# Shaping a minibinder against bacterial fructokinase

Target sequence (fructokinase, possibly a single domain): MQSGQVFQGKNHPEMGHILVQKHEDDPFEGSCPSHGACIEGLASGTAIEKRYGKKGMKLANNDKVWEIEAYYLAQACMNYYVILQPEKIILGGGVMKQEKLYEMTREKFMKFLNGYLEVPNVRQLIVAPELNDDQGVIGAMLLCQ

Starting binder sequence (63 residues): DYEEYIKLLKEIFKDLDDFEFVSVEKDDNRFFIKDKKDDTTVYFVENGGAVVIFLDDVIIILI

Structure prediction before any mutation:
């Protein structure tokens, strides 16, 4: 326990570089210089750009791209959930501007978990950053109802 | 993008009462999070496209 101390020995690159199973339809070897096929190497905005030769924004209408992306994000969420059982997993960043990824990731997360642990409301577990405009979809709907 | 991630982290930490975002620059793209419960400060380094942060019962993934 490092109470009262700066926690400098833990660099978060290692904590975010879990290995994941490659999607059957994804021949990309991964962009992570250390691991290739870790979550950063397969699912980051950098990985998407290297894989397809264009930024995710220009790929918005290609559903296969986001199917593969959600496959990797869901594995990360499942692994973290099984190990840590957090109350909330906040997904953000430029890739998550593809807002359909939230529900796609939730669906694949529940499929990977396959009832091993109970998740009463996956929409309360895997969420956009805070209760801002992305979370406000739920809040805005409540106000409109 | 470092600036985009800092912006998102600031928004996220508005809702996490026990933690305060403190940003530092430059050389390593370091930023700091203060745990208000025991007055400690931890730091994180953005390193090329993904940030994963584990804070109590919350996991933050910026991708």
């Amino acid at each position: 326990m490092q109470s009262g101390q700066v926690f400098q020995g833990k660099n978060h690159p290692e904590m975010g570089h879990i290995l994941v199973q490659k999607h059957e339809d994804d021949p990309f070897e991964g962009s992570c210089p250390s691991h290739g096929a870790c979550i950063e190497g397969l699912a980051s905005g950098t990985a998407i750009e290297k894989r397809y030769g264009k930024k995710g924004m220009k790929l918005a209408n290609n559903d296969k791209v986001w199917e593969i992306e959600a496959y990797y994000l869901a594995q990360a969420c499942m692994n973290y959930y099984v190990i840590l059982q957090p109350e909330k997993i906040i997904l953000g960043g430029g890739v998550m501007k593809q807002e359909k990824l939230y529900e796609m990731t939730r669906e694949k997360f529940m499929k990977f978990l396959n009832g091993y642990l109970e998740v009463p409301n996956v929409r309360q577990l895997i969420v956009a950053p805070e209760l801002n405009d992305d979370q406000g979809v739920i809040g805005a709907m409540l106000l409109c109802q | 993008d470092y600036e985009e991630y800092i912006k998102l982290l600031k928004e996220i930490f508005k809702d996490l009462d026990d933690f305060e975002f403190v940003s530092v620059e430059k050389d390593d793209n370091r930023f700091f999070i203060k745990d208000k419960k025991d007055d400690t400060t931890v730091y994180f380094v953005e390193n090329g496209g993904a940030v994963v942060i584990f804070l109590d019962d919350v996991i933050i993934i910026l991708i």

The site centred on a target strand, Lys88 to Gly92, with hydrophobic helix residues such as Leu73, Tyr80 and Val95 nearby. The binder's last strand paired with it backbone to backbone, while the binder's first helix lay against target Ile90 and Pro129. The site also included the target's N-terminal stretch and a more polar patch from Glu40 to Thr46.

All structures and binding effects were computed, and none was measured. Each candidate was made from, and compared with, the best design so far, called the parent.

## Candidate 1

Swapping Ile12 to Tyr and Asp15 to Thr decreased predicted affinity. In the parent's first helix, Ile12 rested on target Ile90 and Pro129, and Asp15 sat near the like-charged target Glu130. The candidate could not be placed reliably. Tyrosine's bulk may have cancelled any relief from removing the charge, but the swaps were not tested separately.

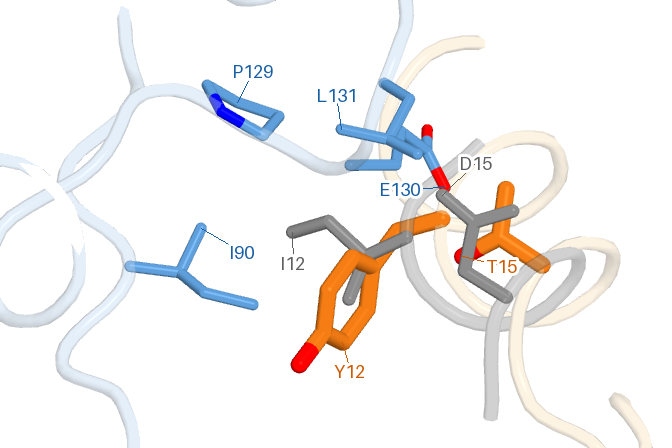
Ile12 to Tyr and Asp15 to Thr laid onto the parent's pose, with old side chains gray, new ones orange, and target Ile90, Pro129 and Glu130 blue. Here and below, any dashes link polar atoms that lie close in one sampled model; the text counts only contacts that most of the models share.

## Candidate 2

With Asp38 to Val and Phe54 to Leu, the design ranked lower. Binder Asp38, in a loop, had no lasting contact, whereas Phe54 in the fourth strand lay against target Met15, Tyr80 and Leu84. No dependable pose emerged, perhaps because leucine covers less of that hydrophobic patch than an aromatic ring.

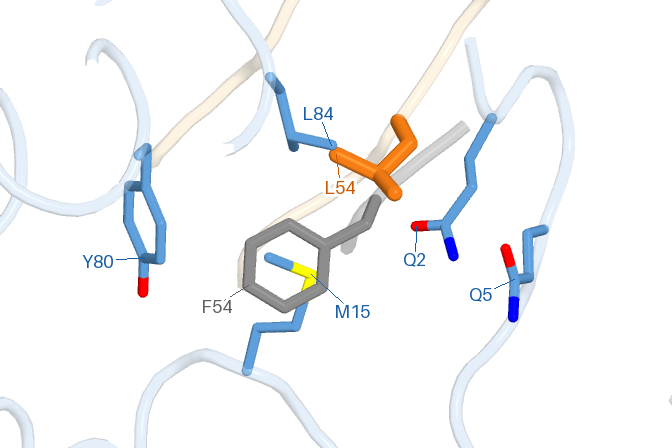
Phe54 to Leu, with target Met15, Tyr80 and Leu84.

## Candidate 3

Glu11 to Arg and Ile63 to Tyr sent computed binding sharply down. Binder Glu11 had only grazed target Glu130, but the terminal Ile63 nestled among target Ala43, Ser44, Leu73, Val95 and Met96. The new complex was uncertain. A large ring with a polar tip plausibly fitted this mostly nonpolar pocket poorly.

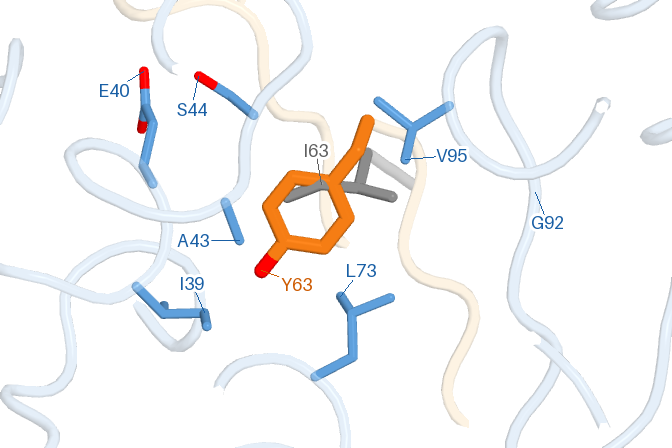
Ile63 to Tyr, with target Ala43, Ser44, Leu73 and Val95.

## Candidate 4

The design carrying Phe13 to Pro and Phe44 to Pro scored below the parent. Binder position 13 had no stable contact either way, while position 44 lost its packing against target His12. The binder shifted, gaining some contacts and losing others, including that of its Ile12 with target Ile90. Proline lacks a backbone NH and may have disturbed both the first helix and the third strand.

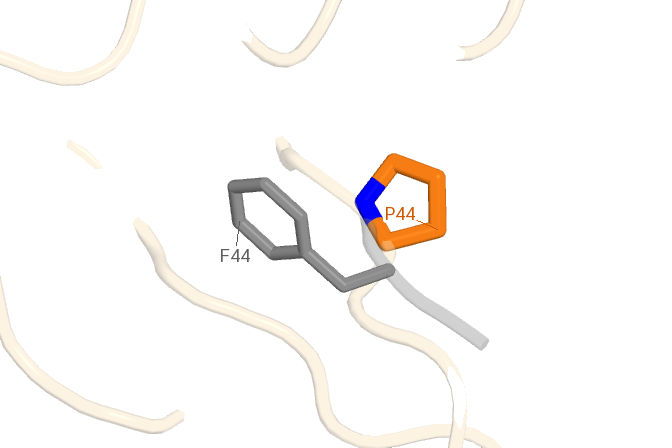
Phe44 to Pro, with the parent laid onto the new pose and no target residue near enough to draw.

## Candidate 5

Glu4 to Pro with Gly49 to Glu was predicted to diminish binding greatly. From the binder's helix, Glu4 had formed a salt bridge with target Lys97 and a hydrogen bond to the backbone of target Gly94. Proline's side chain can make neither. Binder Gly49 had skimmed target Glu40 and Ser44, where a long side chain might be awkward, but without a trustworthy pose the cause stayed open.

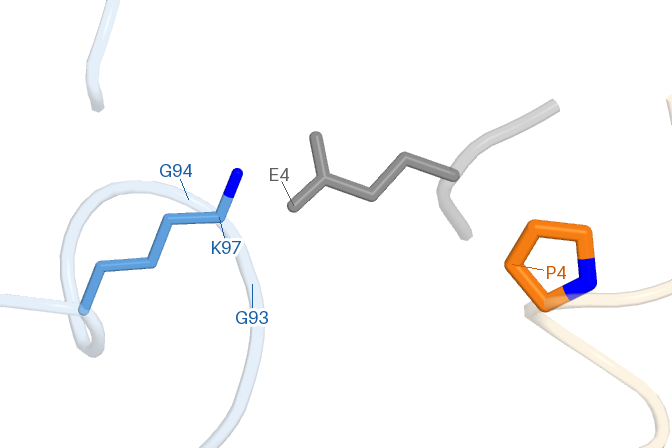
Glu4 to Pro laid onto the parent's pose, with target Gly93, Gly94 and Lys97.

## Candidate 6

Computed binding went down with Leu8 to Ala and Ile12 to Thr. Between them, these helix residues had covered target Ile90, Gly92 and Pro129. The candidate found no clear placement, and its smaller, less hydrophobic side chains probably covered that surface less well.

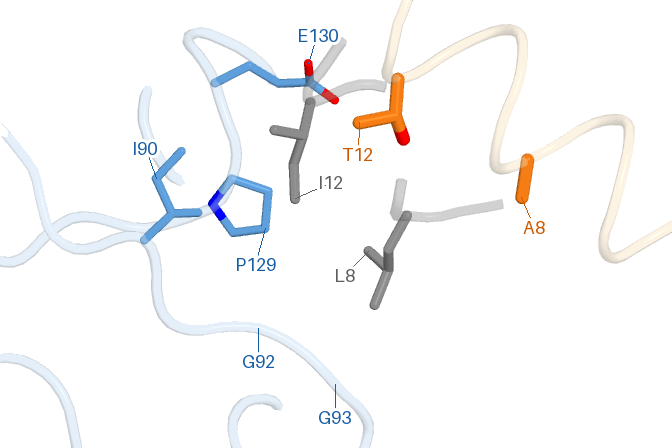
Leu8 to Ala and Ile12 to Thr laid onto the parent's pose, with target Ile90, Gly92 and Pro129.

## Candidate 7

Asn47 to Tyr plus Ile61 to His ranked far lower than the parent. The binder's loop residue Asn47 had only brushed target His17 and Glu40. Its Ile61, in the last strand, pressed against target Tyr80, Ile89 and Leu91 and paired with the backbone of target Ile90 and Gly92. The pose became unreliable, possibly because polar histidine was ill suited to those hydrophobic neighbours.

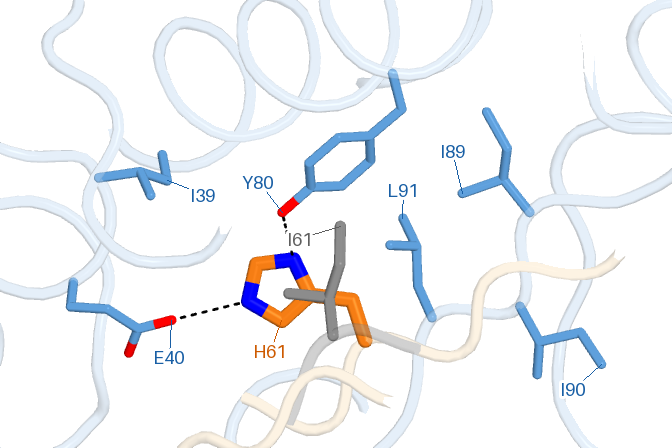
Ile61 to His, with target Tyr80, Ile89 and Leu91.

## Candidate 8

Predicted affinity decreased after Tyr43 to Val and Ile63 to Val. Binder Tyr43, in the third strand, had leaned on target Val6, and binder Ile63 had occupied the pocket by target Leu73. Both swaps removed packing surface, a plausible cost, though no firm pose was available to show it.

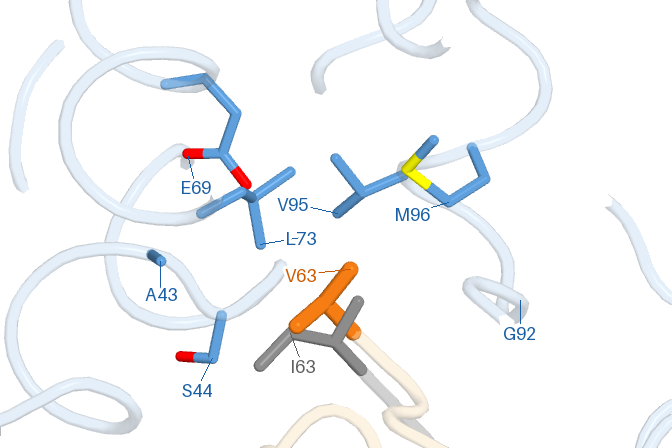
Ile63 to Val, with target Leu73, Val95 and Met96.

## Candidate 9

Changing Glu4 to Gln and Ile61 to Met left the design scoring far below the parent. Its placement was uncertain. Glutamine lacked the charge that had paired with target Lys97, and flexible methionine may have supported the strand beside target Tyr80 and Leu91 less well than branched isoleucine. Either swap could have been responsible.

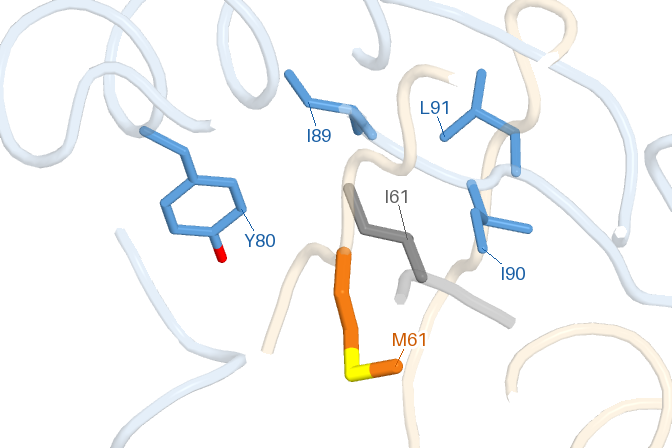
Ile61 to Met laid onto the parent's pose, with target Tyr80, Ile89 and Leu91.

## Candidate 10

Thr41 to Ile and Asp57 to Gly sent computed binding sharply up, and this candidate became the parent. In the binder's third strand, position 41 switched its backbone partner from target Phe7 to Lys10, while binder Val22 and Phe32 gained packing against target Phe7.

The binder's loop residue Asp57 had sat against the like-charged target Glu87. Glycine removed that pairing of charges and kept the backbone bond to target Glu87, though not to Lys88. Less repulsion, an easier turn and a more hydrophobic strand could each have helped, so neither swap can take sole credit.

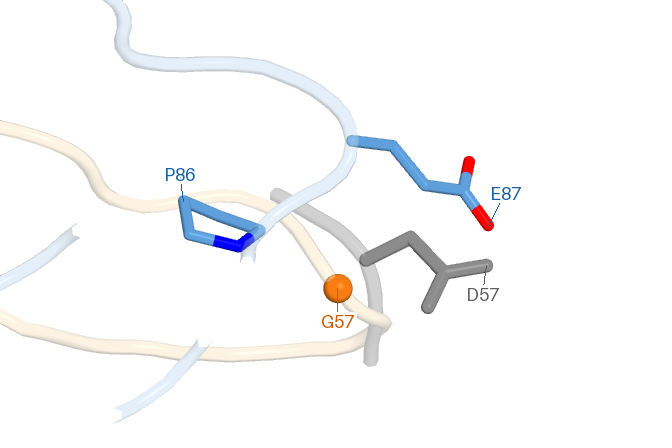
Asp57 to Gly, with target Pro86 and Glu87.

## Candidate 11

Gly49 to Asp with Ile59 to Leu was predicted to boost binding, and both swaps were carried into the next parent. Where glycine had made only glancing contact, binder Asp49 packed against target Ser44 and hydrogen-bonded with target Thr46 and Glu40. These bonds may have outweighed the like charge of target Glu40. Nearby, binder Asn47 and Ala50 gained backbone hydrogen bonds to target His17 and Glu40, respectively.

Binder Leu59 kept the strand pairing and the packing against target Tyr80, Pro86 and Ile89, but lost target Met15. The contacts thus suggest that the gain came from the loop, although no variant isolated it.

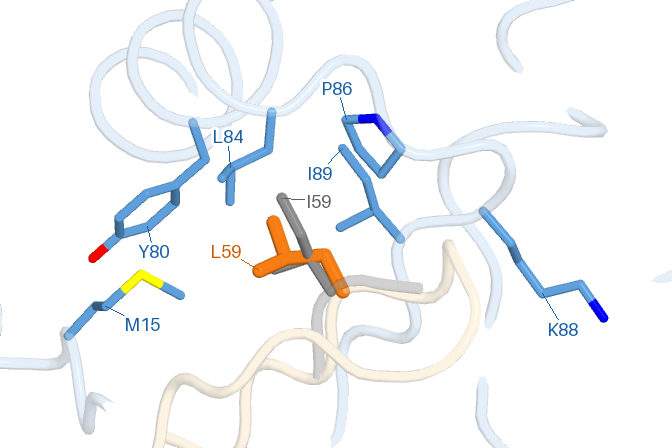
Ile59 to Leu, with target Met15, Tyr80, Pro86 and Ile89.

## Candidate 12

Tried again on this parent, Tyr43 to Val and Ile63 to Val ranked far lower. By now binder Tyr43 lay along target Gly9, Lys10 and Asn11, with backbone bonds to target Lys10 and His12, and valine lost all of this. Binder Val63 still reached target Leu73, Val95 and Met96, but no longer Ala43 or Ser44. The pose moved and the helix lost packing, suggesting that the effects spread beyond the swapped positions.

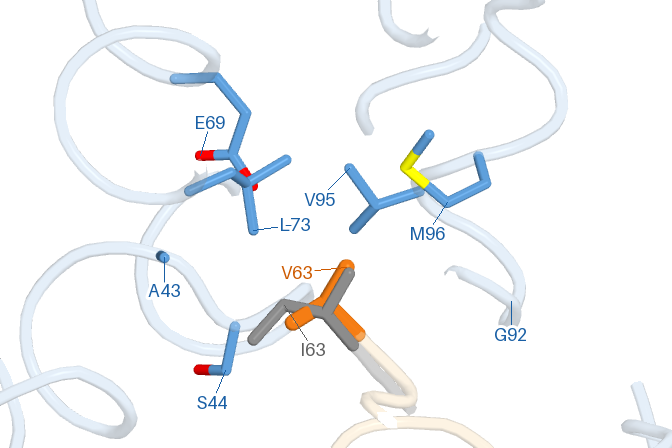
Ile63 to Val, with target Ala43, Ser44, Leu73 and Val95.

## Candidate 13

Gly48 to Ser together with Ile63 to Val scored below the parent. Binder loop position 48 stayed at the fringe of the interface, and Val63 kept all of isoleucine's contacts. Elsewhere, binder Ile41 and Tyr43 lost their backbone bonds to target Lys10. The contacts at the swapped positions did not explain the decline.

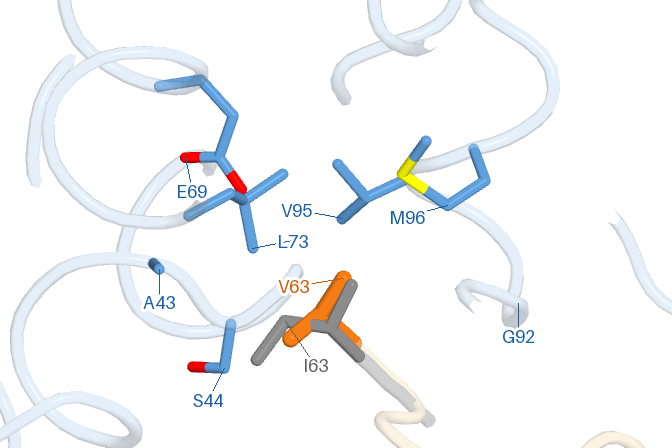
Ile63 to Val, with target Leu73, Gly92, Val95 and Met96.

## Candidate 14

Predicted affinity decreased steeply with Arg30 to Val and Ile63 to Val. Binder position 30, in the second strand, gave up only a faint touch on target Phe7. In a shifted pose, binder Val63 lost packing against target Ala43 and Ser44, and traded backbone bonds to target Gly94 and Val95 for bonding to Gly45. Because valine had kept these contacts in candidate 13, its shorter side chain was probably not the whole explanation.

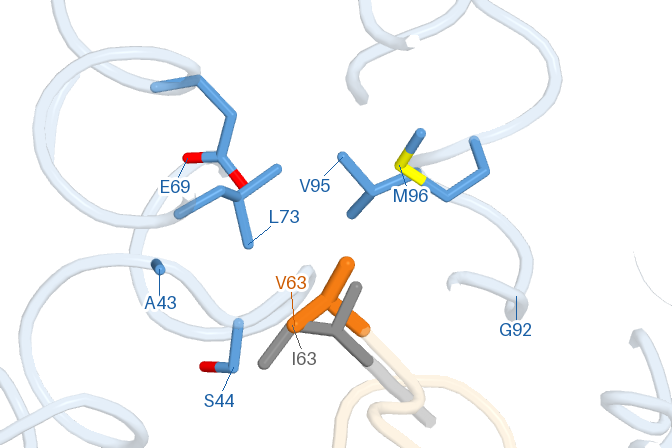
Ile63 to Val, with target Ala43, Ser44, Val95 and Met96.

## Candidate 15

Ala50 to Ile and Val52 to Ile were predicted to diminish binding substantially. In the binder's loop, Ile50 added contact with target Ser44. In its fourth strand, however, Ile52 lost packing against target Gly16 and backbone hydrogen bonds to target Glu14 and Met15. The third strand also lost contacts with target Gly9 and Lys10. The added bulk may have pushed this target loop away.

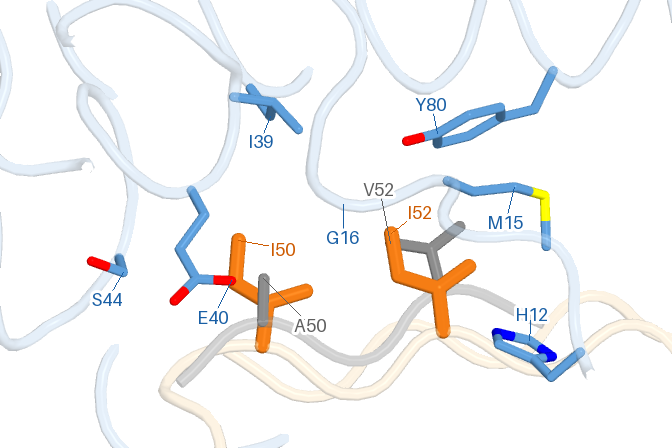
Ala50 to Ile and Val52 to Ile, with target Met15, Gly16, Glu40, Ser44 and Tyr80.

## Candidate 16

With Phe31 to Tyr and Tyr43 to Val, computed binding went down by a wide margin. Binder position 31, in the second strand, had no persistent contact before or after. Binder Val43 lost tyrosine's hold on target Gly9 to His12, the pose changed, and its neighbours Ile41, Val42 and Phe44 lost contacts too. As in candidate 12, this pointed to position 43, though that swap was never tested alone.

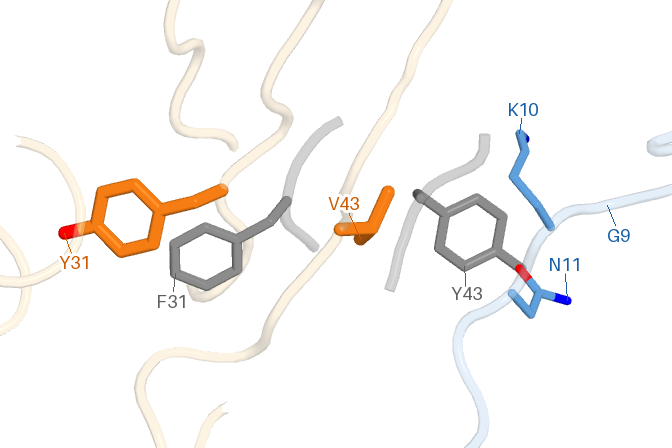
Phe31 to Tyr and Tyr43 to Val, with target Gly9, Lys10 and Asn11.

## The final design and what the target wants

Candidate 11 was the best overall, carrying Thr41 to Ile, Gly49 to Asp, Asp57 to Gly and Ile59 to Leu. It ranked far higher than the start, and its interface was predicted with confidence.

Final binder sequence: DYEEYIKLLKEIFKDLDDFEFVSVEKDDNRFFIKDKKDDTIVYFVENGDAVVIFLDGVLIILI

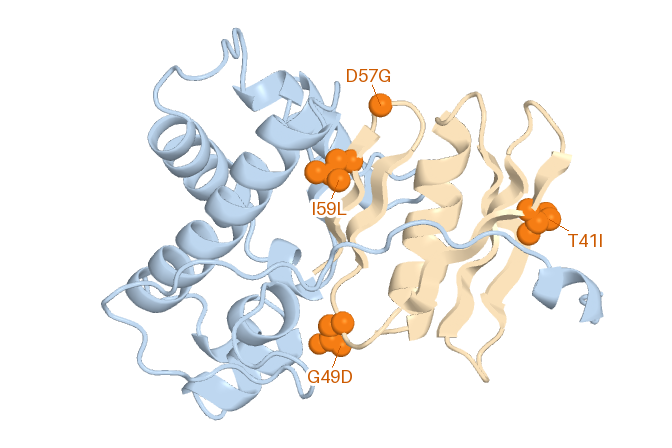
The whole final complex, with the target pale blue, the binder pale orange and the side chains that differ from the start as orange spheres.

Because the swaps came in pairs, preferences at single positions are inferences. The predictions favor a binder strand paired with target Lys88 to Gly92 and bearing branched aliphatic side chains: Leu or Ile at 59, and Ile at 61 and 63. They also favor backbone bonding along target Lys10 to Met15, supported by binder Ile41, aromatic residues at 43, 44 and 54, and a compact Val52. In the binder's loops, they favor a hydrogen-bonding Asp49 near target Thr46 and an uncharged Gly57 beside target Glu87. On its helix, they favor hydrophobic Leu8 and Ile12 against target Pro129 and Ile90.

On the binder, the predictions argue against proline in the helix or strands, His or Met at 61, Tyr or Val at 63, Val at 43, and added bulk at 50 and 52 together.